The binder, an antibody Fv, covers a mostly helical surface and an adjoining loop on the tail assembly chaperone E/41/14-like protein of Camelimonas lactis. All structures and effects on binding described here are computed, not measured.

Target: MNSVTLSKPVTVSGQTYTTLTLREPKARDLLAGDHVTGETRKSYALMASLCDVELAVIEELALPDLQAVSEAFAAAMGNGQPPAGAGASQ

Starting design: VH: QVQLVQSGAEVKKPGSSVKVSCKASGGTLGNSTVGWVRQAPGQGLEWVGSVNPSSGVTNYARKFQGRVTITADKSSNIAYMELTSLRFEDTAVYYCARRGSDDDSGLYGFLSGALDVWGQGTTVTVSS VL: QSALTQPPSASGSPGQSVTISCTGTYNDLEGFIYFSWYQQHAGKVPKLMIFEDNVRPSGVPDRFSGSKSGNTASLTVSGLQAEDEADYYCSSFGFLTQRYVFGGGTKLTVL

The predicted pose of the binder on its target:
Amino acid sequence: MNSVTLSKPVTVSGQTYTTLTLREPKARDLLAGDHVTGETRKSYALMASLCDVELAVIEELALPDLQAVSEAFAAAMGNGQPPAGAGASQ
Amino acid sequence: QVQLVQSGAEVKKPGSSVKVSCKASGGTLGNSTVGWVRQAPGQGLEWVGSVNPSSGVTNYARKFQGRVTITADKSSNIAYMELTSLRFEDTAVYYCARRGSDDDSGLYGFLSGALDVWGQGTTVTVSS
Amino acid sequence: QSALTQPPSASGSPGQSVTISCTGTYNDLEGFIYFSWYQQHAGKVPKLMIFEDNVRPSGVPDRFSGSKSGNTASLTVSGLQAEDEADYYCSSFGFLTQRYVFGGGTKLTVL
Repeated sequence: MNSVTLSKPVTVSGQTYTTLTLREPKARDLLAGDHVTGETRKSYALMASLCDVELAVIEELALPDLQAVSEAFAAAMGNGQPPAGAGASQ
Repeated sequence: QVQLVQSGAEVKKPGSSVKVSCKASGGTLGNSTVGWVRQAPGQGLEWVGSVNPSSGVTNYARKFQGRVTITADKSSNIAYMELTSLRFEDTAVYYCARRGSDDDSGLYGFLSGALDVWGQGTTVTVSS
Repeated sequence: QSALTQPPSASGSPGQSVTISCTGTYNDLEGFIYFSWYQQHAGKVPKLMIFEDNVRPSGVPDRFSGSKSGNTASLTVSGLQAEDEADYYCSSFGFLTQRYVFGGGTKLTVL
């Protein structure tokens, strides 16, 4: 349900990602940015926590994919509505 | 080059609904998020919500959650904002605006959210 | 959710420089990283003047400049001209929440 198919796969530490799945947020996810320097990188750390991936995976995303992941993140945190079914609204 | 053309002014009674349209011309909505911003008479700008035409994902200001529905039809290049249970304080000019996505801008507008193209506005008047 | 505070008014004489401030509260959970500035003449639609704190869109004169220090963004209008008289709004976007916040606006008067 909260999955993003990447337009450009990312390879980090020998693992290739074609889809990122955002899980239900937990209180610990709010701590993900505590040891990260930089406002943008702190935000990326929160997204990485929900995707259960290394920060580097988020850092290597193509910008359209980063946009999709950030939209999915907002929805998972209760700030938006995920897409209905499989596509863009028409 | 891209222009956003909005539907005409509306006069509505309290408790009713309004649906405002926003059509892209001279280009497409593409992957650019469409935002809705309103301005009550003599007041500042207030964000209402947005839709990504490609994904269909919406984001609403908490104030409007439950009363607003924002949609986009990518094939017709039209975005819509529907606001229900209208109140006197909903009287405002409602603007649609596109998040920057042109070649010179790249995707820079994504992180900053910059709204680079604005519709002409739609006046919605709620009166009894 | 962060509030953006702007002075309600600012003024200057032709040829002078005027700086409008915009101060917000940082919130990591919302991803407010960048400020944007919009100009709105009376009865007209807003126009983007500055994005990413200090970048001008094509077509905006270079006498408009932006900067940021901490949680305070600044818009500077140098070489002030009569047509610069307008309302100016700062804005920020929470890329983690996909939500916007706008300042209350500053009415710039050219004396």

Residues are numbered sequentially along each chain, not by an antibody scheme. Each mutant is built on, and compared with, the best design so far, called the parent.

## Mutant 1: heavy V57->D

Heavy V57, in CDR-H2, rests against target E71, P82 and P83. Relative to the parent, the aspartate mutant is predicted to bind far worse. It has no reliable modelled pose, but a negative charge beside E71 and the nonpolar proline rings is a plausible cause.

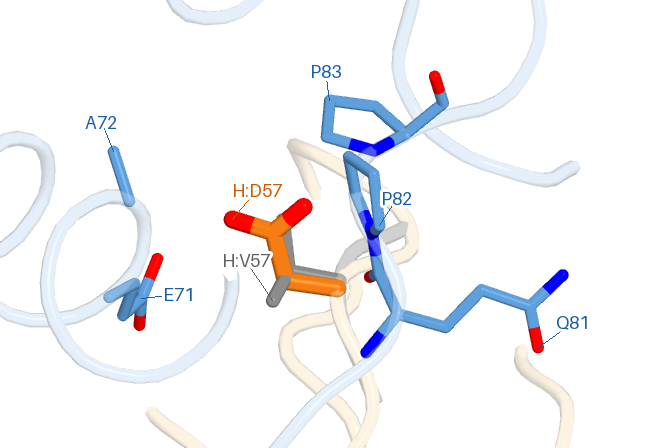
Heavy V57->D laid onto the parent's pose near target E71, P82 and P83, with the old side chain gray, the new one orange and target residues blue. Throughout, dashed lines are the polar contacts of just the one model drawn; the text goes by what most predictions agree on, which may be fewer bonds.

## Mutant 2: heavy S54->I

Heavy S54, in CDR-H2, only grazes target S89. Binding-wise, the mutant is predicted to be essentially unchanged. The isoleucine finds no lasting contact, so its added nonpolar surface probably goes unused. The parent is kept.

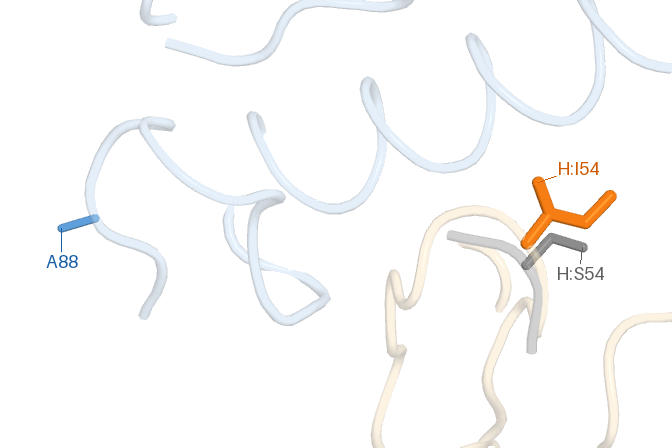
Heavy S54->I near target A88.

## Mutant 3: light F95->S

Light F95, in CDR-L3, lies against target S43, Y44, M47 and S70. The mutant's predicted affinity is roughly maintained, and the parent stays.

The serine merely brushes target S43, and the pose shifts. Light L96 leaves target M47 and light Q98 loses its hydrogen bond to target S70, while heavy N31, T33 and V57 gain contact with target P64, E71 and A72, respectively. These gains may offset the loss of the ring.

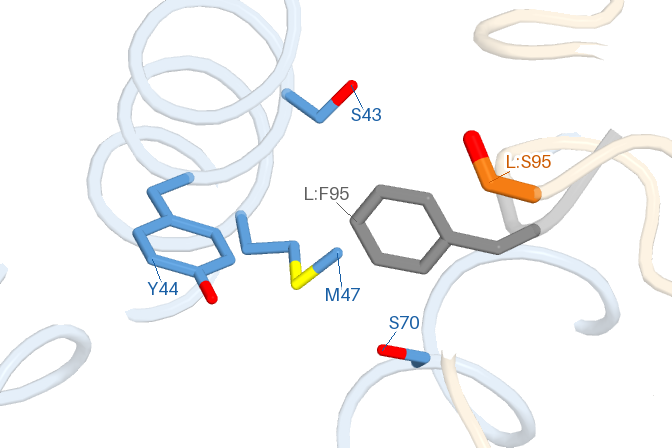
Light F95->S with target S43, Y44, M47 and S70.

## Mutant 4: light L96->I

Light L96, in CDR-L3, nestles against target S43, M47 and F73. The mutant is predicted to be a weaker binder than the parent, and its pose is uncertain. Isoleucine is equally nonpolar but branches closer to the backbone, which suggests that this patch selects for shape.

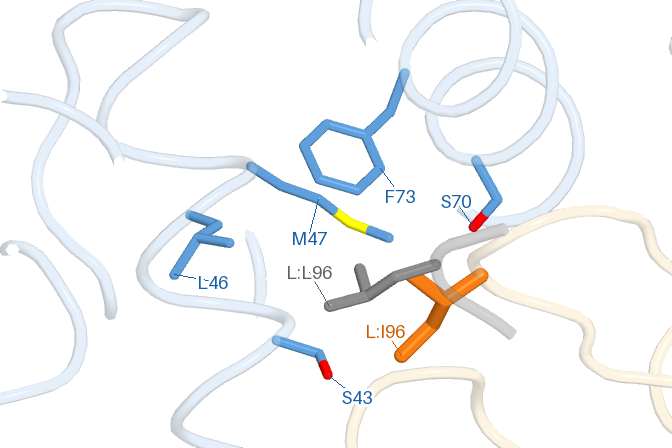
Light L96->I with target S43, L46, M47 and F73.

## Mutant 5: heavy S55->A, G56->K, R99->K; light Y26->D

In CDR-H2, heavy S55 grazes target E71, P83 and S89, and heavy G56 has no stable contact. Heavy R99, in CDR-H3, forms a salt bridge with target E71, and light Y26, in CDR-L1, brushes target E39.

Against the parent, the combination is predicted to bind worse, and no dependable pose emerges. Lysine may not reproduce the arginine's bridge, and aspartate may repel E39, but the effects cannot be separated.

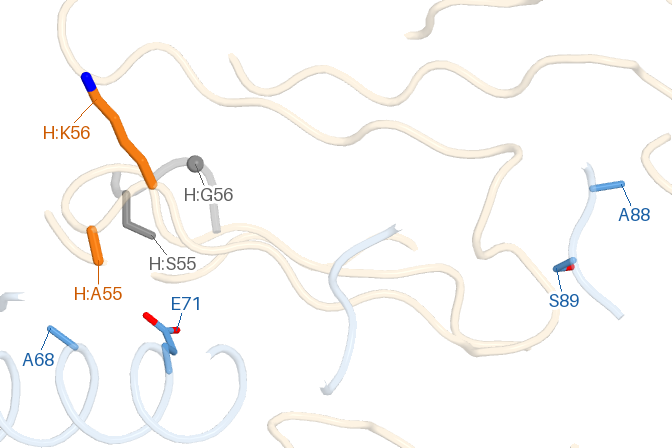
Heavy S55->A and G56->K near target A68, E71, A88 and S89.

## Mutant 6: light L29->P

Light L29, in CDR-L1, makes a nonpolar contact with target L30. In terms of binding, the mutant is modelled as about the same, so the parent is retained.

The proline has no steady partner and the pose moves. Light L96 leaves target M47, while the heavy chain gains the same contacts as in mutant 3. The leucine pairing therefore seems replaceable.

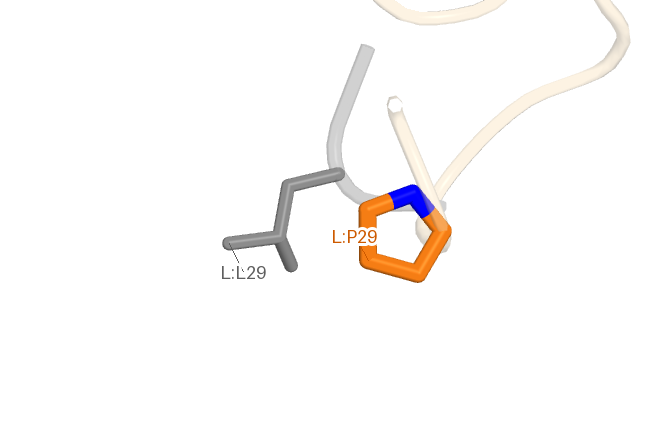
Light L29->P, with the parent laid onto the new pose and no target residue close enough to be drawn.

## Mutant 7: heavy N59->K

Heavy N59, in CDR-H2, lightly touches target A74, N79 and G80. Computed affinity holds at about the parent's level, and the mutation is not kept.

The lysine only skims target E71, A74 and Q81, forming no salt bridge, which may be why its charge brings no benefit. In a shifted pose, light F32 meets target E39 and T40 and makes a backbone hydrogen bond to S43.

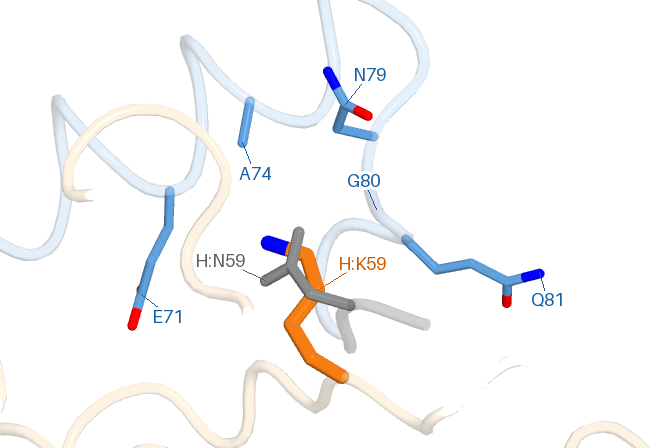
Heavy N59->K with target E71, A74, N79, G80 and Q81.

## Mutant 8: heavy S55->I, N59->L, R99->G; light R99->I

Heavy S55 and N59 make glancing contacts around target E71 and the loop, and heavy R99 pairs with target E71. Light R99, in CDR-L3, grazes target N79.

This mutant is expected to be a far weaker binder than the parent, and it cannot be placed reliably. Glycine cannot form the salt bridge, and the other mutations strip polar groups from the interface, but no single one can be blamed.

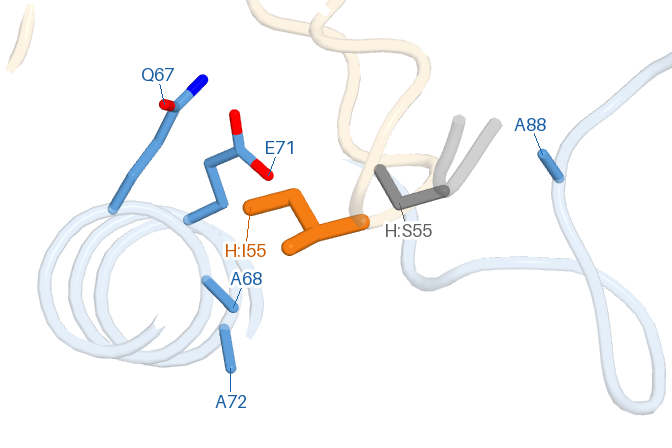
Heavy S55->I laid onto the parent's pose near target Q67, A68, E71 and A72.

## Mutant 9: light L96->E

The parent's light L96 sits against target S43, M47 and F73. Compared with the parent, the glutamate mutant is predicted to be worse, with no trustworthy pose. Burying a charge against methionine and phenylalanine is probably costly. Together with mutant 4, this suggests a need for both nonpolar character and leucine's shape.

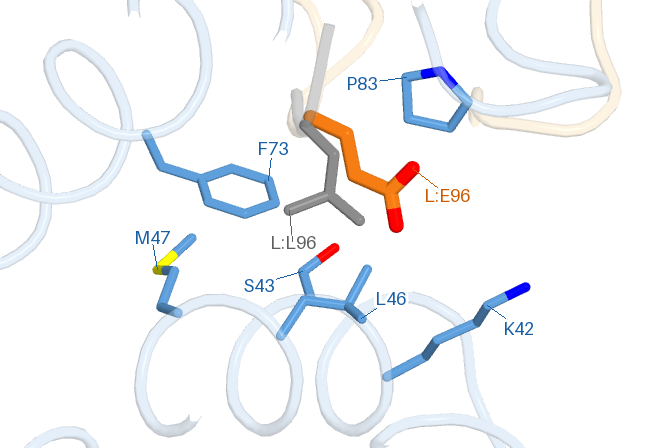
Light L96->E with target S43, L46, M47 and F73.

## Mutant 10: light F95->Y

The ring of light F95 contacts target S43, Y44, M47 and S70. Binding-wise, the tyrosine mutant is predicted to be impaired, and its pose is unresolved. Since the smaller serine is tolerated, the likely problem is a lack of room for a hydroxyl at the ring's tip.

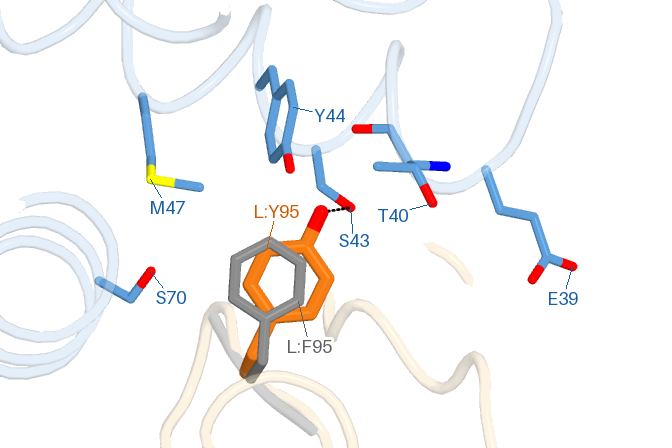
Light F95->Y with target T40, S43, Y44, M47 and S70.

## Mutant 11: heavy N59->Q, F110->Q; light F95->L, L96->P

Heavy N59 skims target A74, N79 and G80, and heavy F110, in CDR-H3, lies against target L66 and Q67. Light F95 and L96 together cover the patch around target M47.

Predicted affinity decreases sharply, and no convincing pose is found. Proline at light 96 is a suspect, given that position's sensitivity, but the other mutations may contribute.

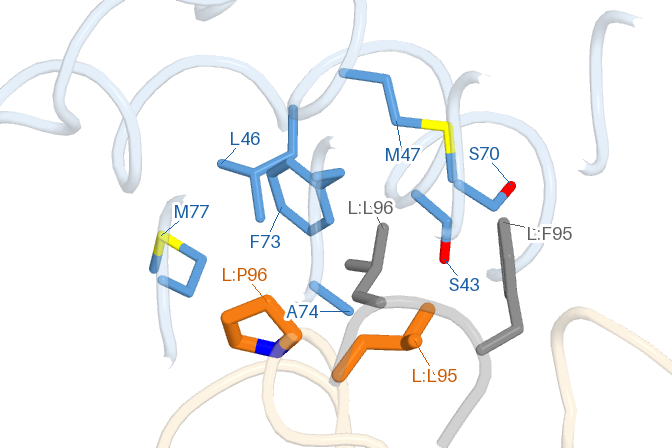
Light F95->L and L96->P with target S43, M47, S70 and F73.

## Mutant 12: heavy G56->D, N59->K, F110->M; light G31->N

Heavy G56 has no lasting partner, heavy N59 brushes target A74, N79 and G80, and heavy F110 rests on target L66 and Q67. Light G31, in CDR-L1, grazes target S43.

The mutant is modelled as a far weaker binder than the parent, without a reliable pose. Heavy N59->K is neutral alone, so the cause more likely involves the lost aromatic ring or the glycines, which permit backbone shapes that other residues disfavor.

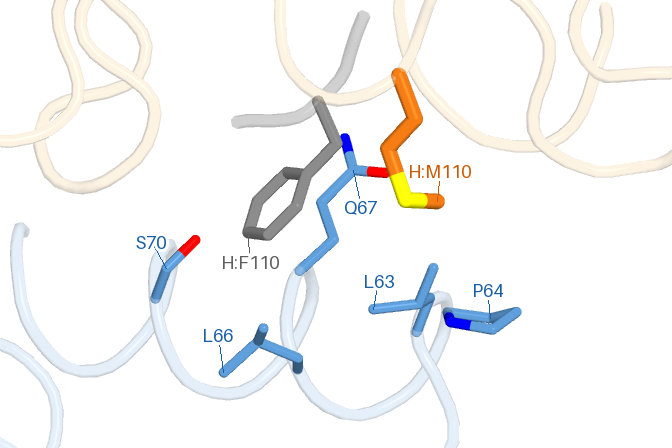
Heavy F110->M with target L63, L66, Q67 and S70.

## Mutant 13: heavy T58->Y

Heavy T58, in CDR-H2, forms a backbone-to-backbone hydrogen bond with target Q81. Set against the parent, the mutant is predicted to bind better, and it becomes the new parent. The tyrosine keeps the bond and also lies against Q81, so the gain probably comes from adding side-chain contact to an existing backbone anchor.

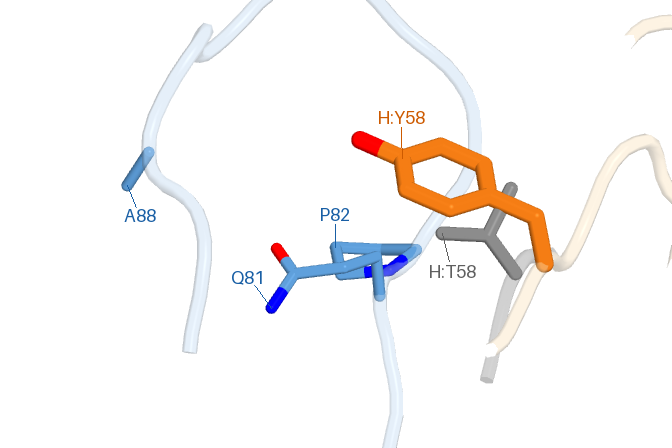
Heavy T58->Y with target Q81 and P82.

## Mutant 14: heavy V57->F

In the current parent, heavy V57 contacts target E71 and P83. Predicted binding is greatly improved, and the mutation is carried forward.

The phenylalanine spans target E71, G80, Q81 and P82. Heavy N59 gains a hydrogen bond to the backbone of target G80, and light L29 reaches target L46, although light I33 and F95 lose contact with target E39 and S43, respectively. A broad, uncharged ring appears to fill the space between helix and loop, consistent with the poor prediction for aspartate here.

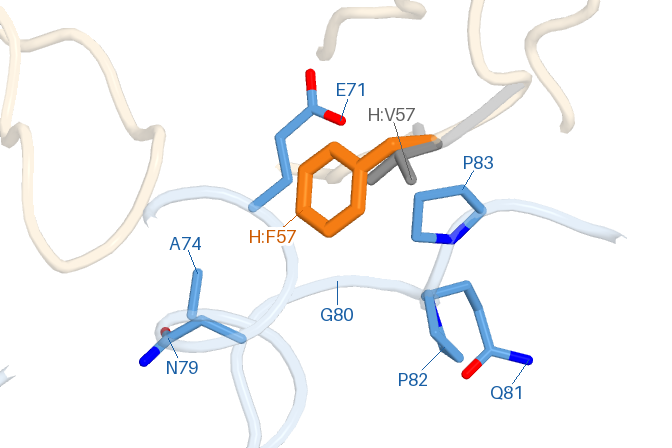
Heavy V57->F with target E71, G80, Q81 and P82.

## Mutant 15: heavy Y58->T

Heavy Y58 holds target Q81 through its backbone and side chain, and this mutation restores the original threonine. Predicted affinity is about the same, and the parent keeps its tyrosine.

The backbone bond survives, but the side-chain contact goes, as does a hydrogen bond from heavy R62 to target N79. Light I33 regains target E39, and light Q98 bonds to target Q67. With heavy F57 present, the tyrosine seems to matter less.

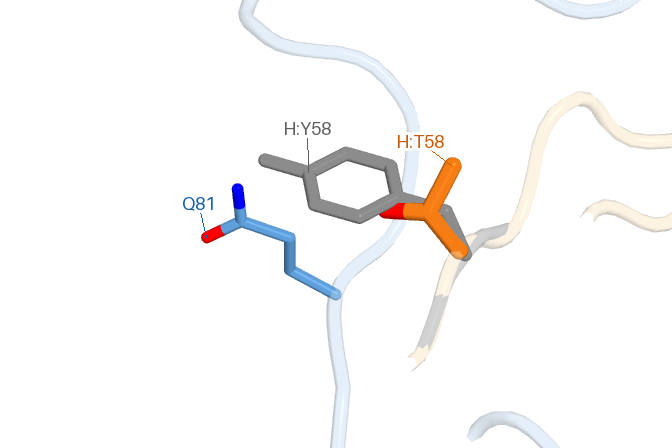
Heavy Y58->T with target Q81.

## Mutant 16: heavy T33->I, S101->L; light I33->Y, Y34->F

Heavy T33 (CDR-H1), heavy S101 (CDR-H3) and light Y34 (CDR-L1) make no stable target contact, while light I33 (CDR-L1) leans on target T40. The mutant is predicted to be a stronger binder than the parent, and all its mutations are kept.

Heavy I33 grazes target Q67 and E71, heavy L101 grazes Q67, and neither new light residue has a steady contact. Elsewhere, heavy F57 reaches target A74, and light Y26 and F32 meet target E39. Heavy N59 loses target G80, and heavy F110 loses target L66. The new side chains' own contacts do not explain the gain, which may be indirect and cannot be assigned to one mutation.

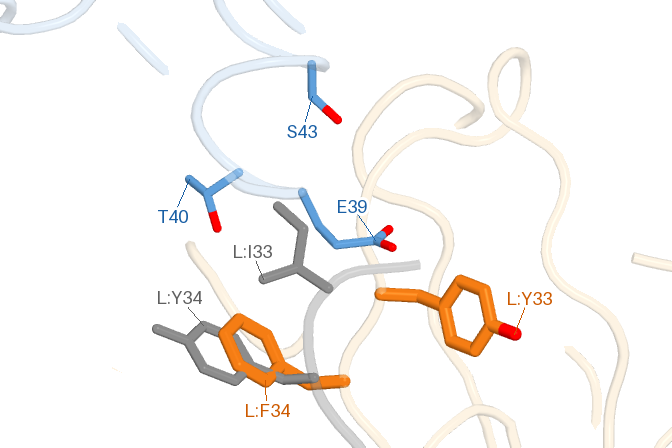
Light I33->Y and Y34->F near target E39, T40 and S43.

## The best design and the target's preferences

Mutant 16 is the best design overall. It carries heavy T33->I, V57->F, T58->Y and S101->L, with light I33->Y and Y34->F. It is predicted to bind far better than the starting design, and its interface is modelled with confidence.

Final design: VH: QVQLVQSGAEVKKPGSSVKVSCKASGGTLGNSIVGWVRQAPGQGLEWVGSVNPSSGFYNYARKFQGRVTITADKSSNIAYMELTSLRFEDTAVYYCARRGLDDDSGLYGFLSGALDVWGQGTTVTVSS VL: QSALTQPPSASGSPGQSVTISCTGTYNDLEGFYFFSWYQQHAGKVPKLMIFEDNVRPSGVPDRFSGSKSGNTASLTVSGLQAEDEADYYCSSFGFLTQRYVFGGGTKLTVL

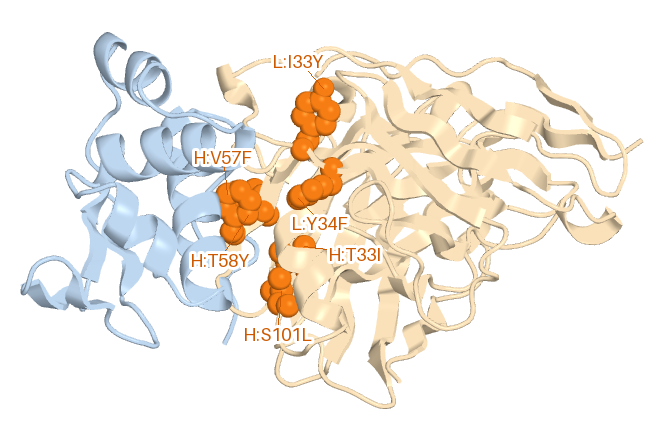
The final complex, with the target pale blue, the binder pale orange and side chains that differ from the start as orange spheres.

The predictions favor a large, uncharged ring at heavy 57, between target E71 and the loop at G80 and Q81. Next to it, heavy 58 supplies a backbone bond to Q81, with either tyrosine or threonine serving once that ring is present. They also favor leucine at light 96, against target L46, M47 and F73. Light 95 accepts phenylalanine or, with a shifted pose, serine.

Other contacts in the final model look worth preserving, though none is tested alone. Nonpolar heavy L107 and F110 cover target L63, and light F32 lies against target E39, T40 and S43. Polar side chains supply hydrogen bonds: heavy N52 and S55 to target E71, heavy R99 and light Q98 to target Q67, and heavy N59, heavy R62 and light R99 to target N79.

The predictions argue against aspartate at heavy 57, glutamate or isoleucine at light 96, and tyrosine at light 95. Every combination that replaces heavy R99 or F110 also fares worse, although those residues' own roles remain unproven.